A leucine lies at the center of this site on type II secretion system protein N from Yersinia bercovieri, in a hydrophobic patch of beta strands edged by polar and charged residues. The binder is an antibody Fv that meets this surface with its VH loops. Every effect on binding described here comes from a computed assessment of a modelled structure, with nothing measured experimentally.

Target sequence: IKKMMLFSQKRFDDNSKDIVNVIDNNANYPIYTSEVRLVGILEHTDETKSIAILQSNGRQKSYFIHDEISDGTTIVKILTDKIILNKKGSYFLLRIL

Starting design: VH: QVQLVQSGAEVKKPGSSVKVSCKASGGSIRRYAISWVRQAPGQGLEWMGWILPVWGETNYAQKFQGRVIITADESSNTAYMELNSLKSEDTAVYYCAKGDIKVKGENLQIHFEALDIWGQGTMVTVSS VL: DIVLTQTPLSLPVSLGDQASISCRSSQSLLDSDGDNDLHWYLQKPGQSPKLLIYKASNRFSGVPDRFSGSGSGTDFTLKISRVEAEDLGVYFCSQNLQNNIFTFGAGTKLELK

Computed backbone of the complex, before any changes:
Amino acid sequence: IKKMMLFSQKRFDDNSKDIVNVIDNNANYPIYTSEVRLVGILEHTDETKSIAILQSNGRQKSYFIHDEISDGTTIVKILTDKIILNKKGSYFLLRIL
Amino acid sequence: QVQLVQSGAEVKKPGSSVKVSCKASGGSIRRYAISWVRQAPGQGLEWMGWILPVWGETNYAQKFQGRVIITADESSNTAYMELNSLKSEDTAVYYCAKGDIKVKGENLQIHFEALDIWGQGTMVTVSS
Amino acid sequence: DIVLTQTPLSLPVSLGDQASISCRSSQSLLDSDGDNDLHWYLQKPGQSPKLLIYKASNRFSGVPDRFSGSGSGTDFTLKISRVEAEDLGVYFCSQNLQNNIFTFGAGTKLELK
Repeated sequence: IKKMMLFSQKRFDDNSKDIVNVIDNNANYPIYTSEVRLVGILEHTDETKSIAILQSNGRQKSYFIHDEISDGTTIVKILTDKIILNKKGSYFLLRIL
Repeated sequence: QVQLVQSGAEVKKPGSSVKVSCKASGGSIRRYAISWVRQAPGQGLEWMGWILPVWGETNYAQKFQGRVIITADESSNTAYMELNSLKSEDTAVYYCAKGDIKVKGENLQIHFEALDIWGQGTMVTVSS
Repeated sequence: DIVLTQTPLSLPVSLGDQASISCRSSQSLLDSDGDNDLHWYLQKPGQSPKLLIYKASNRFSGVPDRFSGSGSGTDFTLKISRVEAEDLGVYFCSQNLQNNIFTFGAGTKLELK
């Protein structure tokens, strides 16, 4: 069951916050190459509640948007079948295998 | 490391309700499933239900359906278990415990791992 | 619900003995990923349960290697190679195979002769 309460609130522009670069969900970013595998996504209509499940060394760990998966690499989007990573300023794509 | 600290012992009369808290430290409860398990004096362990705090989703053991309410508050990092219409048979130690969130199978169904961290327990005594 | 049957219910030992505790499930605990969703806990007197073994055979962090778990499907065993005083207490098996519903065995009390 998905919750709608948090995402129903629209945000107005706020001078204290930078406008971040718009991430194109369909862009052909390079594929993230590592021993980490994306093995599941528990998608929620509020993206901050979506859960990405990554596997490394046979162990699964759950992650949310903005979590760091390794040194300098963070999750910036969690989509239906992929996540978008920011590795030290460059965007990469990791798809469910 | 995550720790779970529960509220103190309670003495209740039959027909009343009790609400036990379970505060986490060392990690956000949004990352886990929180289960409640009770143990009557000299008896075994009995699972009551769980909550997935990030989604607010719950599942209750059939025996407690209609009497138990499990909630969570992410801002205070605390889960709660409320048991209504107390009977003397509800006298027990009540534990909270956490399990990590995983996926299983080709359908990628949500799965909670073994209960790895437990609270210290809260004794609830129901007597007239 | 999946029923877990532990034997024996009481296991008297001397320190230094090997101990063996059985847990039998009313249905297979082997999941679609090939894991057995059977776990072992120790509850020492006056304490909360502590996880010892998860997924039948994996020792949890900090658990001494004298504890080992084995088995698959419906039959599982916890072994203690040399019982120490801090090992006394009640051992529970537990499963959460279907719909994340947990059940527990009745427990096995490991106690001094």

Numbering runs sequentially along each chain. Each candidate is built on the best design so far, called the reference, and compared with it.

The first candidate combines VH W55N and E57V in CDR-H2. VH Trp55 rests against target Leu42 and His44 and hydrogen-bonds to the Lys49 backbone, while VH Glu57 has no lasting contact. Predicted binding is far weaker, and the antibody cannot be placed reliably. Losing the large aromatic ring is the likelier cause, though the changes are not separated.

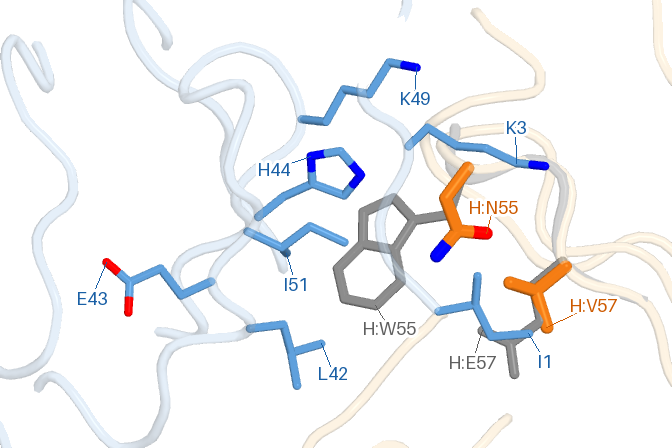
VH W55N and E57V, overlaid on the reference pose near target Leu42, His44 and Lys49, with old side chains gray, new ones orange and target residues blue. Dashes in these pictures mark polar contacts in a single prediction; the text counts only contacts that most of the models share.

VH D100E lengthens a CDR-H3 aspartate that makes no consistent contact with the target. The change is predicted to be harmless. The glutamate finds no partner either, which probably explains the tie, and the reference stays.

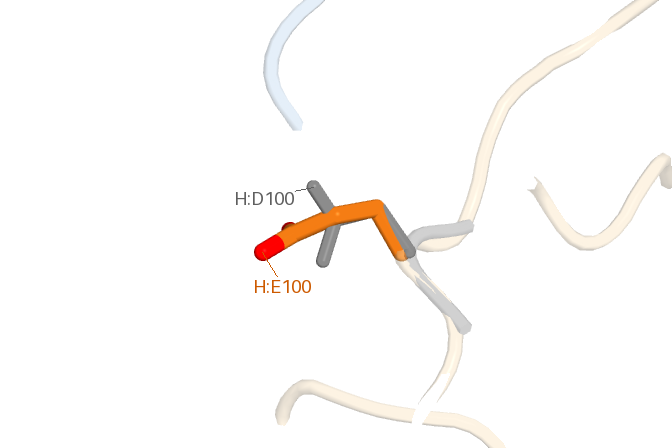
VH D100E, with no target residue close enough to draw.

VH W55Q replaces the tryptophan lying against target Leu42 and His44. This candidate ranks worse. Glutamine still touches both and hydrogen-bonds to the Leu42 and Lys49 backbones, but VH Ile101 loses target Ile51 and VH Val103 loses target Leu42. Extra hydrogen bonding seems a poor substitute for a broad ring.

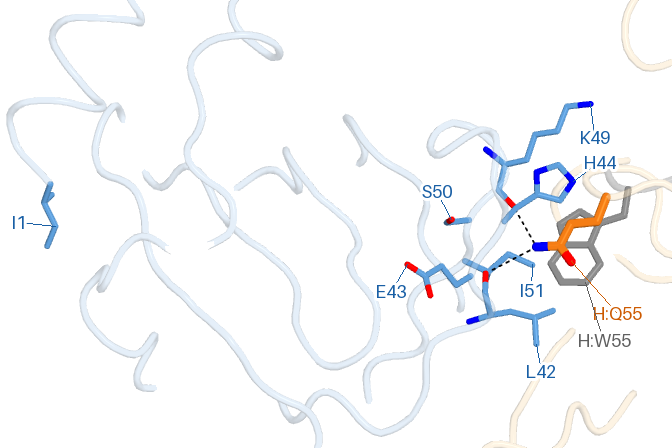
VH W55Q beside target Leu42, His44, Lys49 and Ile51.

Next come VH K102G and I110M. The lysine lies along target Gln60 and bonds to its backbone, while the isoleucine touches target Leu42. The result is expected to be a stronger binder and becomes the reference. Methionine keeps the Leu42 contact, and glycine only grazes the surface. Elsewhere, VH Trp55 reaches target Ile51, VH Asp100 forms a salt bridge with target Arg59, and VH Arg31 trades contact with target Phe64 for a backbone hydrogen bond to Ser62. Added flexibility may let the loop settle better, but neither change can take sole credit.

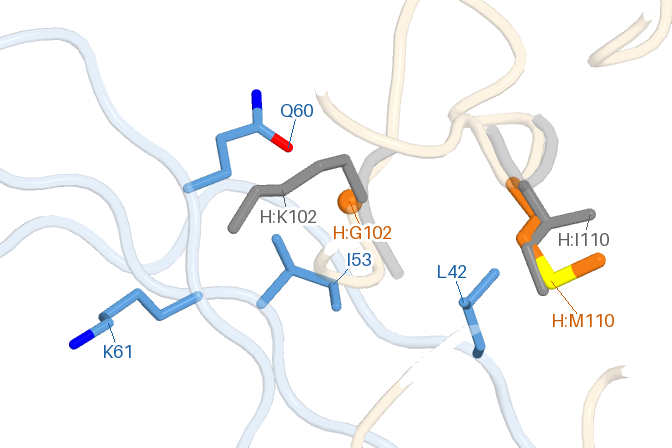
VH K102G and I110M near target Leu42, Ile53 and Gln60.

Another candidate carries VH R31T, M110D and D116Q. The arginine and aspartate form salt bridges with target Asp67 and Arg59 respectively, and the methionine covers target Leu42. It ranks far worse. Threonine keeps the Ser62 bond and touches Phe64, and glutamine hydrogen-bonds to Arg59, but VH Asp110 hardly reaches Leu42. Placing a charge beside that hydrophobic residue is a plausible culprit among the three changes.

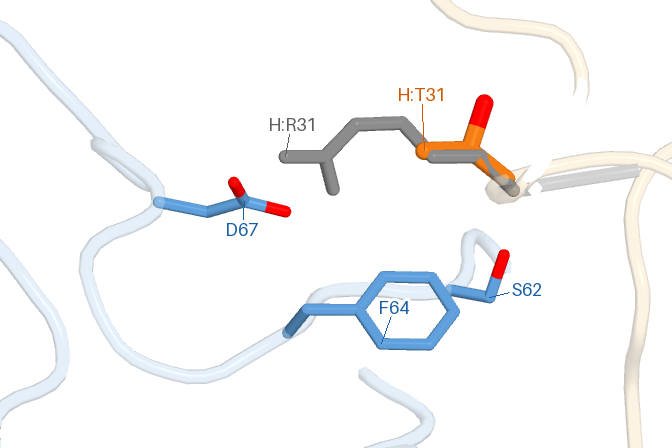
VH R31T near target Ser62, Phe64 and Asp67, with the reference overlaid on the new pose.

VH G99A adds a methyl group to a CDR-H3 position with no stable target contact. Predicted binding is essentially unchanged, presumably because alanine also stays out of the interface. Glycine is retained.

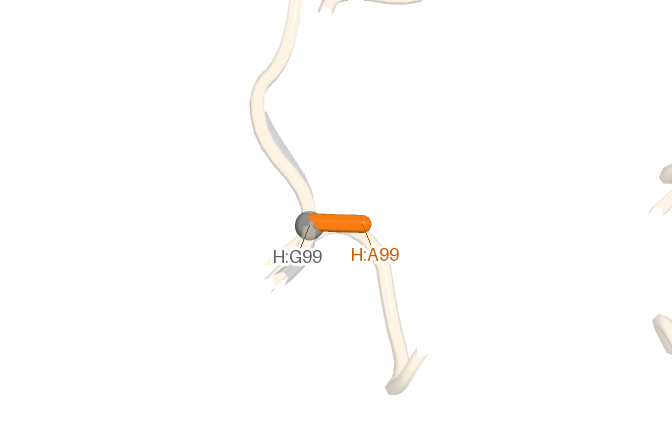
VH G99A, with no target residue within drawing range.

VH V103I is paired with VL F60L. The valine nestles among target Val39, Gly40, Leu42 and Ile53, its backbone bonded to Gln60, while the phenylalanine just brushes target Arg59. The pair ranks about level and is not adopted. Isoleucine preserves the valine's contacts and the VL leucine makes none that last, suggesting that the patch accepts a slightly larger hydrophobic group.

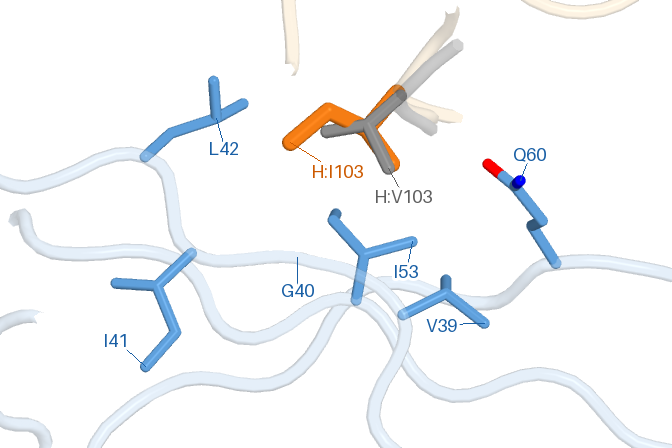
VH V103I among target Val39, Gly40, Leu42, Ile53 and Gln60.

VH R31I and I101L alter the arginine bonded to target Ser62 and Asp67 and the isoleucine on target Ile51. This is expected to be a much weaker binder. VH Ile31 touches Ser62 and Phe64 without either polar bond, while VH Leu101 contacts Leu42 and Ile51. Lost hydrogen bonding at Ser62 or leucine's different branching could be responsible.

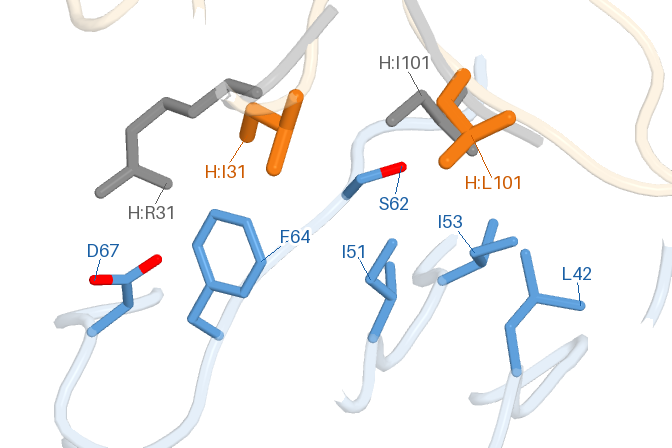
VH R31I and I101L with target Leu42, Ile51, Ser62, Phe64 and Asp67.

VH D100R, G102R and V103I change the aspartate paired with target Arg59, the lightly touching glycine and the valine in the hydrophobic patch. Predicted binding is weaker. VH Arg100 has no partner, VH Arg102 leans on target Gln60, and VH Ile103 misses target Val39 and Gly40. VH Trp55 and Ile101 also lose target Ile51. Since V103I is tolerated in the earlier pairing, the bulky, positive arginines probably disturb the fit.

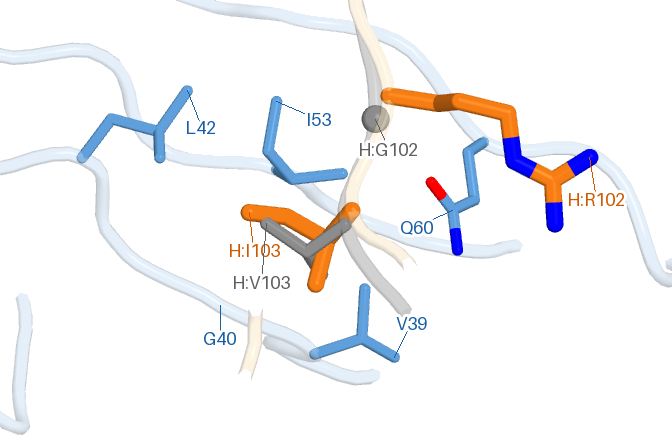
VH G102R and V103I near target Leu42, Ile53 and Gln60.

VH R31H, on its own, replaces the CDR-H1 arginine that pairs with target Asp67 and bonds through its backbone to Ser62. The change is predicted to be helpful and joins the reference. Histidine keeps that backbone bond, adds hydrogen bonds to the backbone and side chain of Ser62, and rests against Phe64. A compact ring that can both pack and hydrogen-bond apparently outweighs the lost salt bridge.

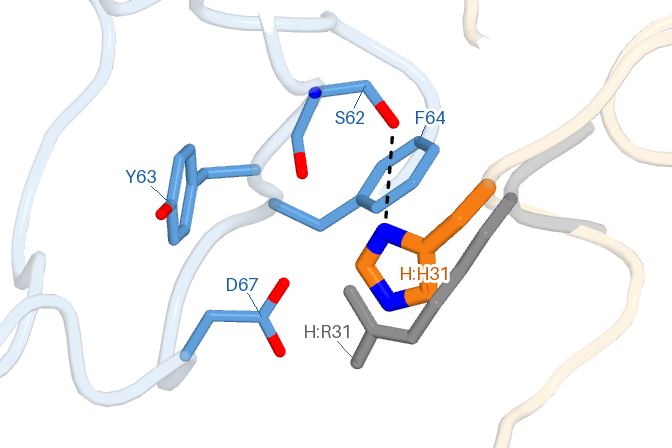
VH R31H beside target Ser62, Phe64 and Asp67.

The next candidate has VH R30I, I101S and G102K. The arginine bonds to the target's Thr48 backbone and touches Phe64. The isoleucine now contacts target Ile51, Ile53 and Ser62, and the glycine skims Leu42, Ile53 and Gln60. The combination ranks far worse, with no trustworthy pose to inspect. The starting design accommodates VH Lys102, so suspicion falls more on the other two changes.

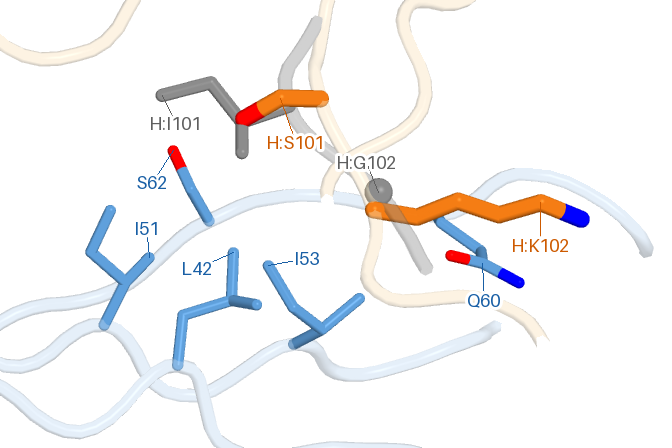
VH I101S and G102K, overlaid on the reference pose near target Ile51, Ile53, Gln60 and Ser62.

VH V54Y, I101N and G102S alter that same isoleucine and glycine, plus a valine set against target Lys49 and Phe64. Much weaker binding is predicted, and the antibody's placement is again uncertain. A polar residue at VH position 101 may suit the target's isoleucines poorly, although crowding by tyrosine or the loss of glycine could also matter.

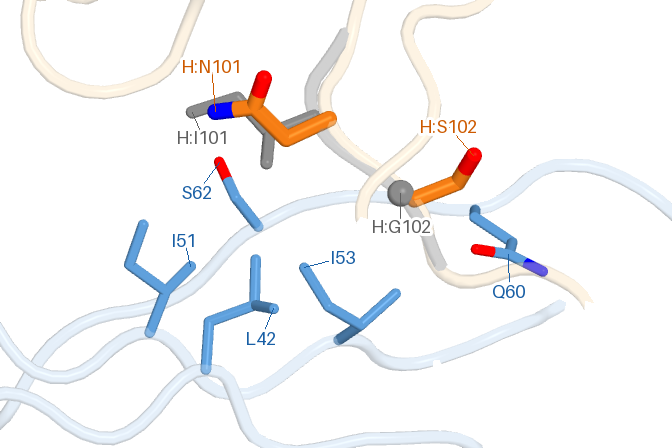
VH I101N and G102S, overlaid on the reference pose near target Ile51, Ile53, Gln60 and Ser62.

VH D100E, L108Q and E113S all fall in CDR-H3. The aspartate pairs with target Arg59, the leucine touches Ile96, and the glutamate makes only glancing contact with Arg59 and Gln60. This candidate ranks better, and all three changes enter the reference. VH Gln108 now lies against target Gly40, while VH Glu100 and Ser113 have no regular partners. With a salt bridge gone, the contacts do not readily explain the gain.

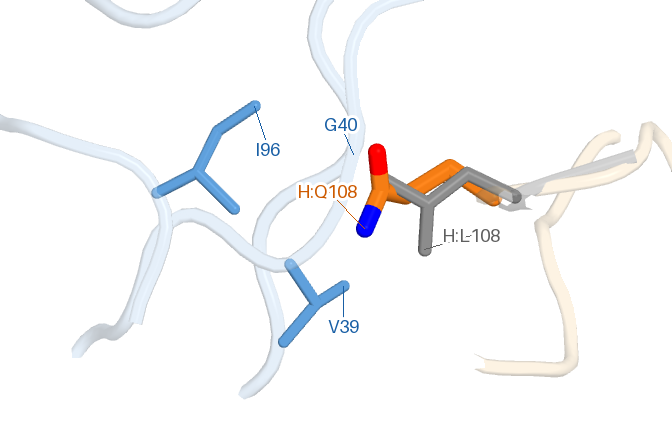
VH L108Q near target Val39, Gly40 and Ile96.

VH R30K and V103D replace the arginine at target Thr48 and Phe64 and the valine in the hydrophobic patch. Together they are predicted to be very harmful. Lysine keeps Phe64 but drops the Thr48 bond. Aspartate holds the backbone bond to target Gln60 but loses Val39 and Leu42. Pulling a carboxylate out of water onto a nonpolar surface is probably costly, and the missing hydrogen bond may add to the penalty.

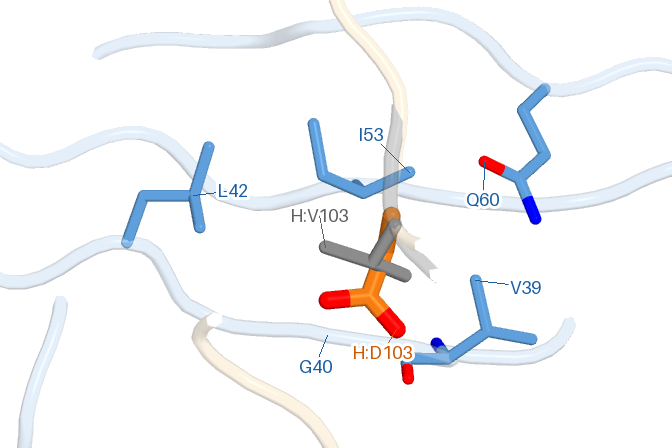
VH V103D among target Val39, Gly40, Leu42, Ile53 and Gln60.

VH R30V and W55R change the same arginine and the tryptophan spanning target Leu42, His44 and Ile51. Predicted binding is far weaker. VH Val30 touches Phe64 but lacks the Thr48 bond. VH Arg55 keeps His44 and bonds to the Leu42 and Lys49 backbones, yet gives up packing against Leu42 and Ile51. As with glutamine, polar bonds seem unable to replace the ring, though both changes may contribute.

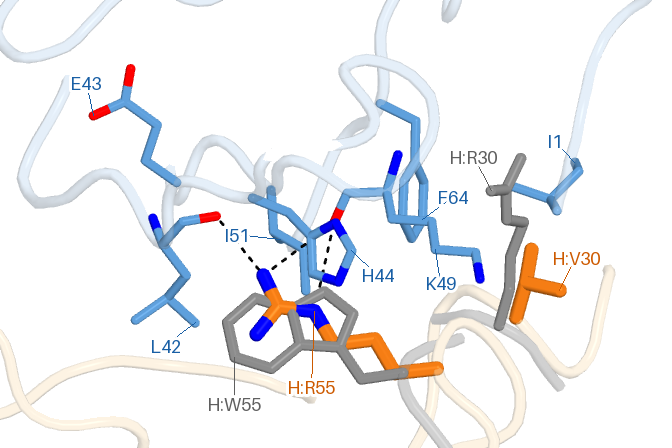
VH R30V and W55R with target Leu42, His44, Lys49, Ile51 and Phe64.

The best design overall carries VH R31H, D100E, K102G, L108Q, I110M and E113S, with VL unchanged. It ranks far better than the start, and its interface is predicted with confidence.

Final design: VH: QVQLVQSGAEVKKPGSSVKVSCKASGGSIRHYAISWVRQAPGQGLEWMGWILPVWGETNYAQKFQGRVIITADESSNTAYMELNSLKSEDTAVYYCAKGEIGVKGENQQMHFSALDIWGQGTMVTVSS VL: DIVLTQTPLSLPVSLGDQASISCRSSQSLLDSDGDNDLHWYLQKPGQSPKLLIYKASNRFSGVPDRFSGSGSGTDFTLKISRVEAEDLGVYFCSQNLQNNIFTFGAGTKLELK

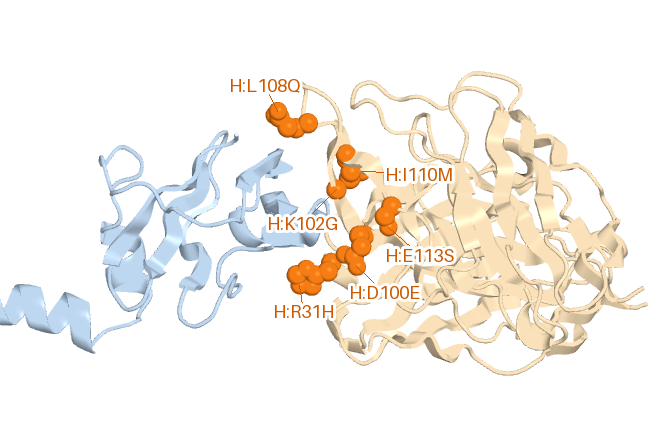
The final complex, with the target pale blue, the binder pale orange and side chains that differ from the start as orange spheres.

For this target, the predictions favor hydrophobic cover over Val39, Leu42, Ile51 and Ile53. On VH, that means tryptophan at 55, isoleucine at 101, valine or isoleucine at 103, and methionine at 110 together with glycine at 102. At the rim, they favor VH His31 for hydrogen bonding to target Ser62, with VH Arg30 reaching the Thr48 backbone and a compact VH Val54 beside Phe64. The preferences at VH 31 and 55 are the clearest, since the others rest on combined changes.

Salt bridges to target Asp67 and Arg59 appear dispensable. The changes to avoid, as modelled, are trading the tryptophan for a polar side chain, putting polar or acidic residues at VH 101, 103 or 110, and crowding arginines into VH 100 and 102.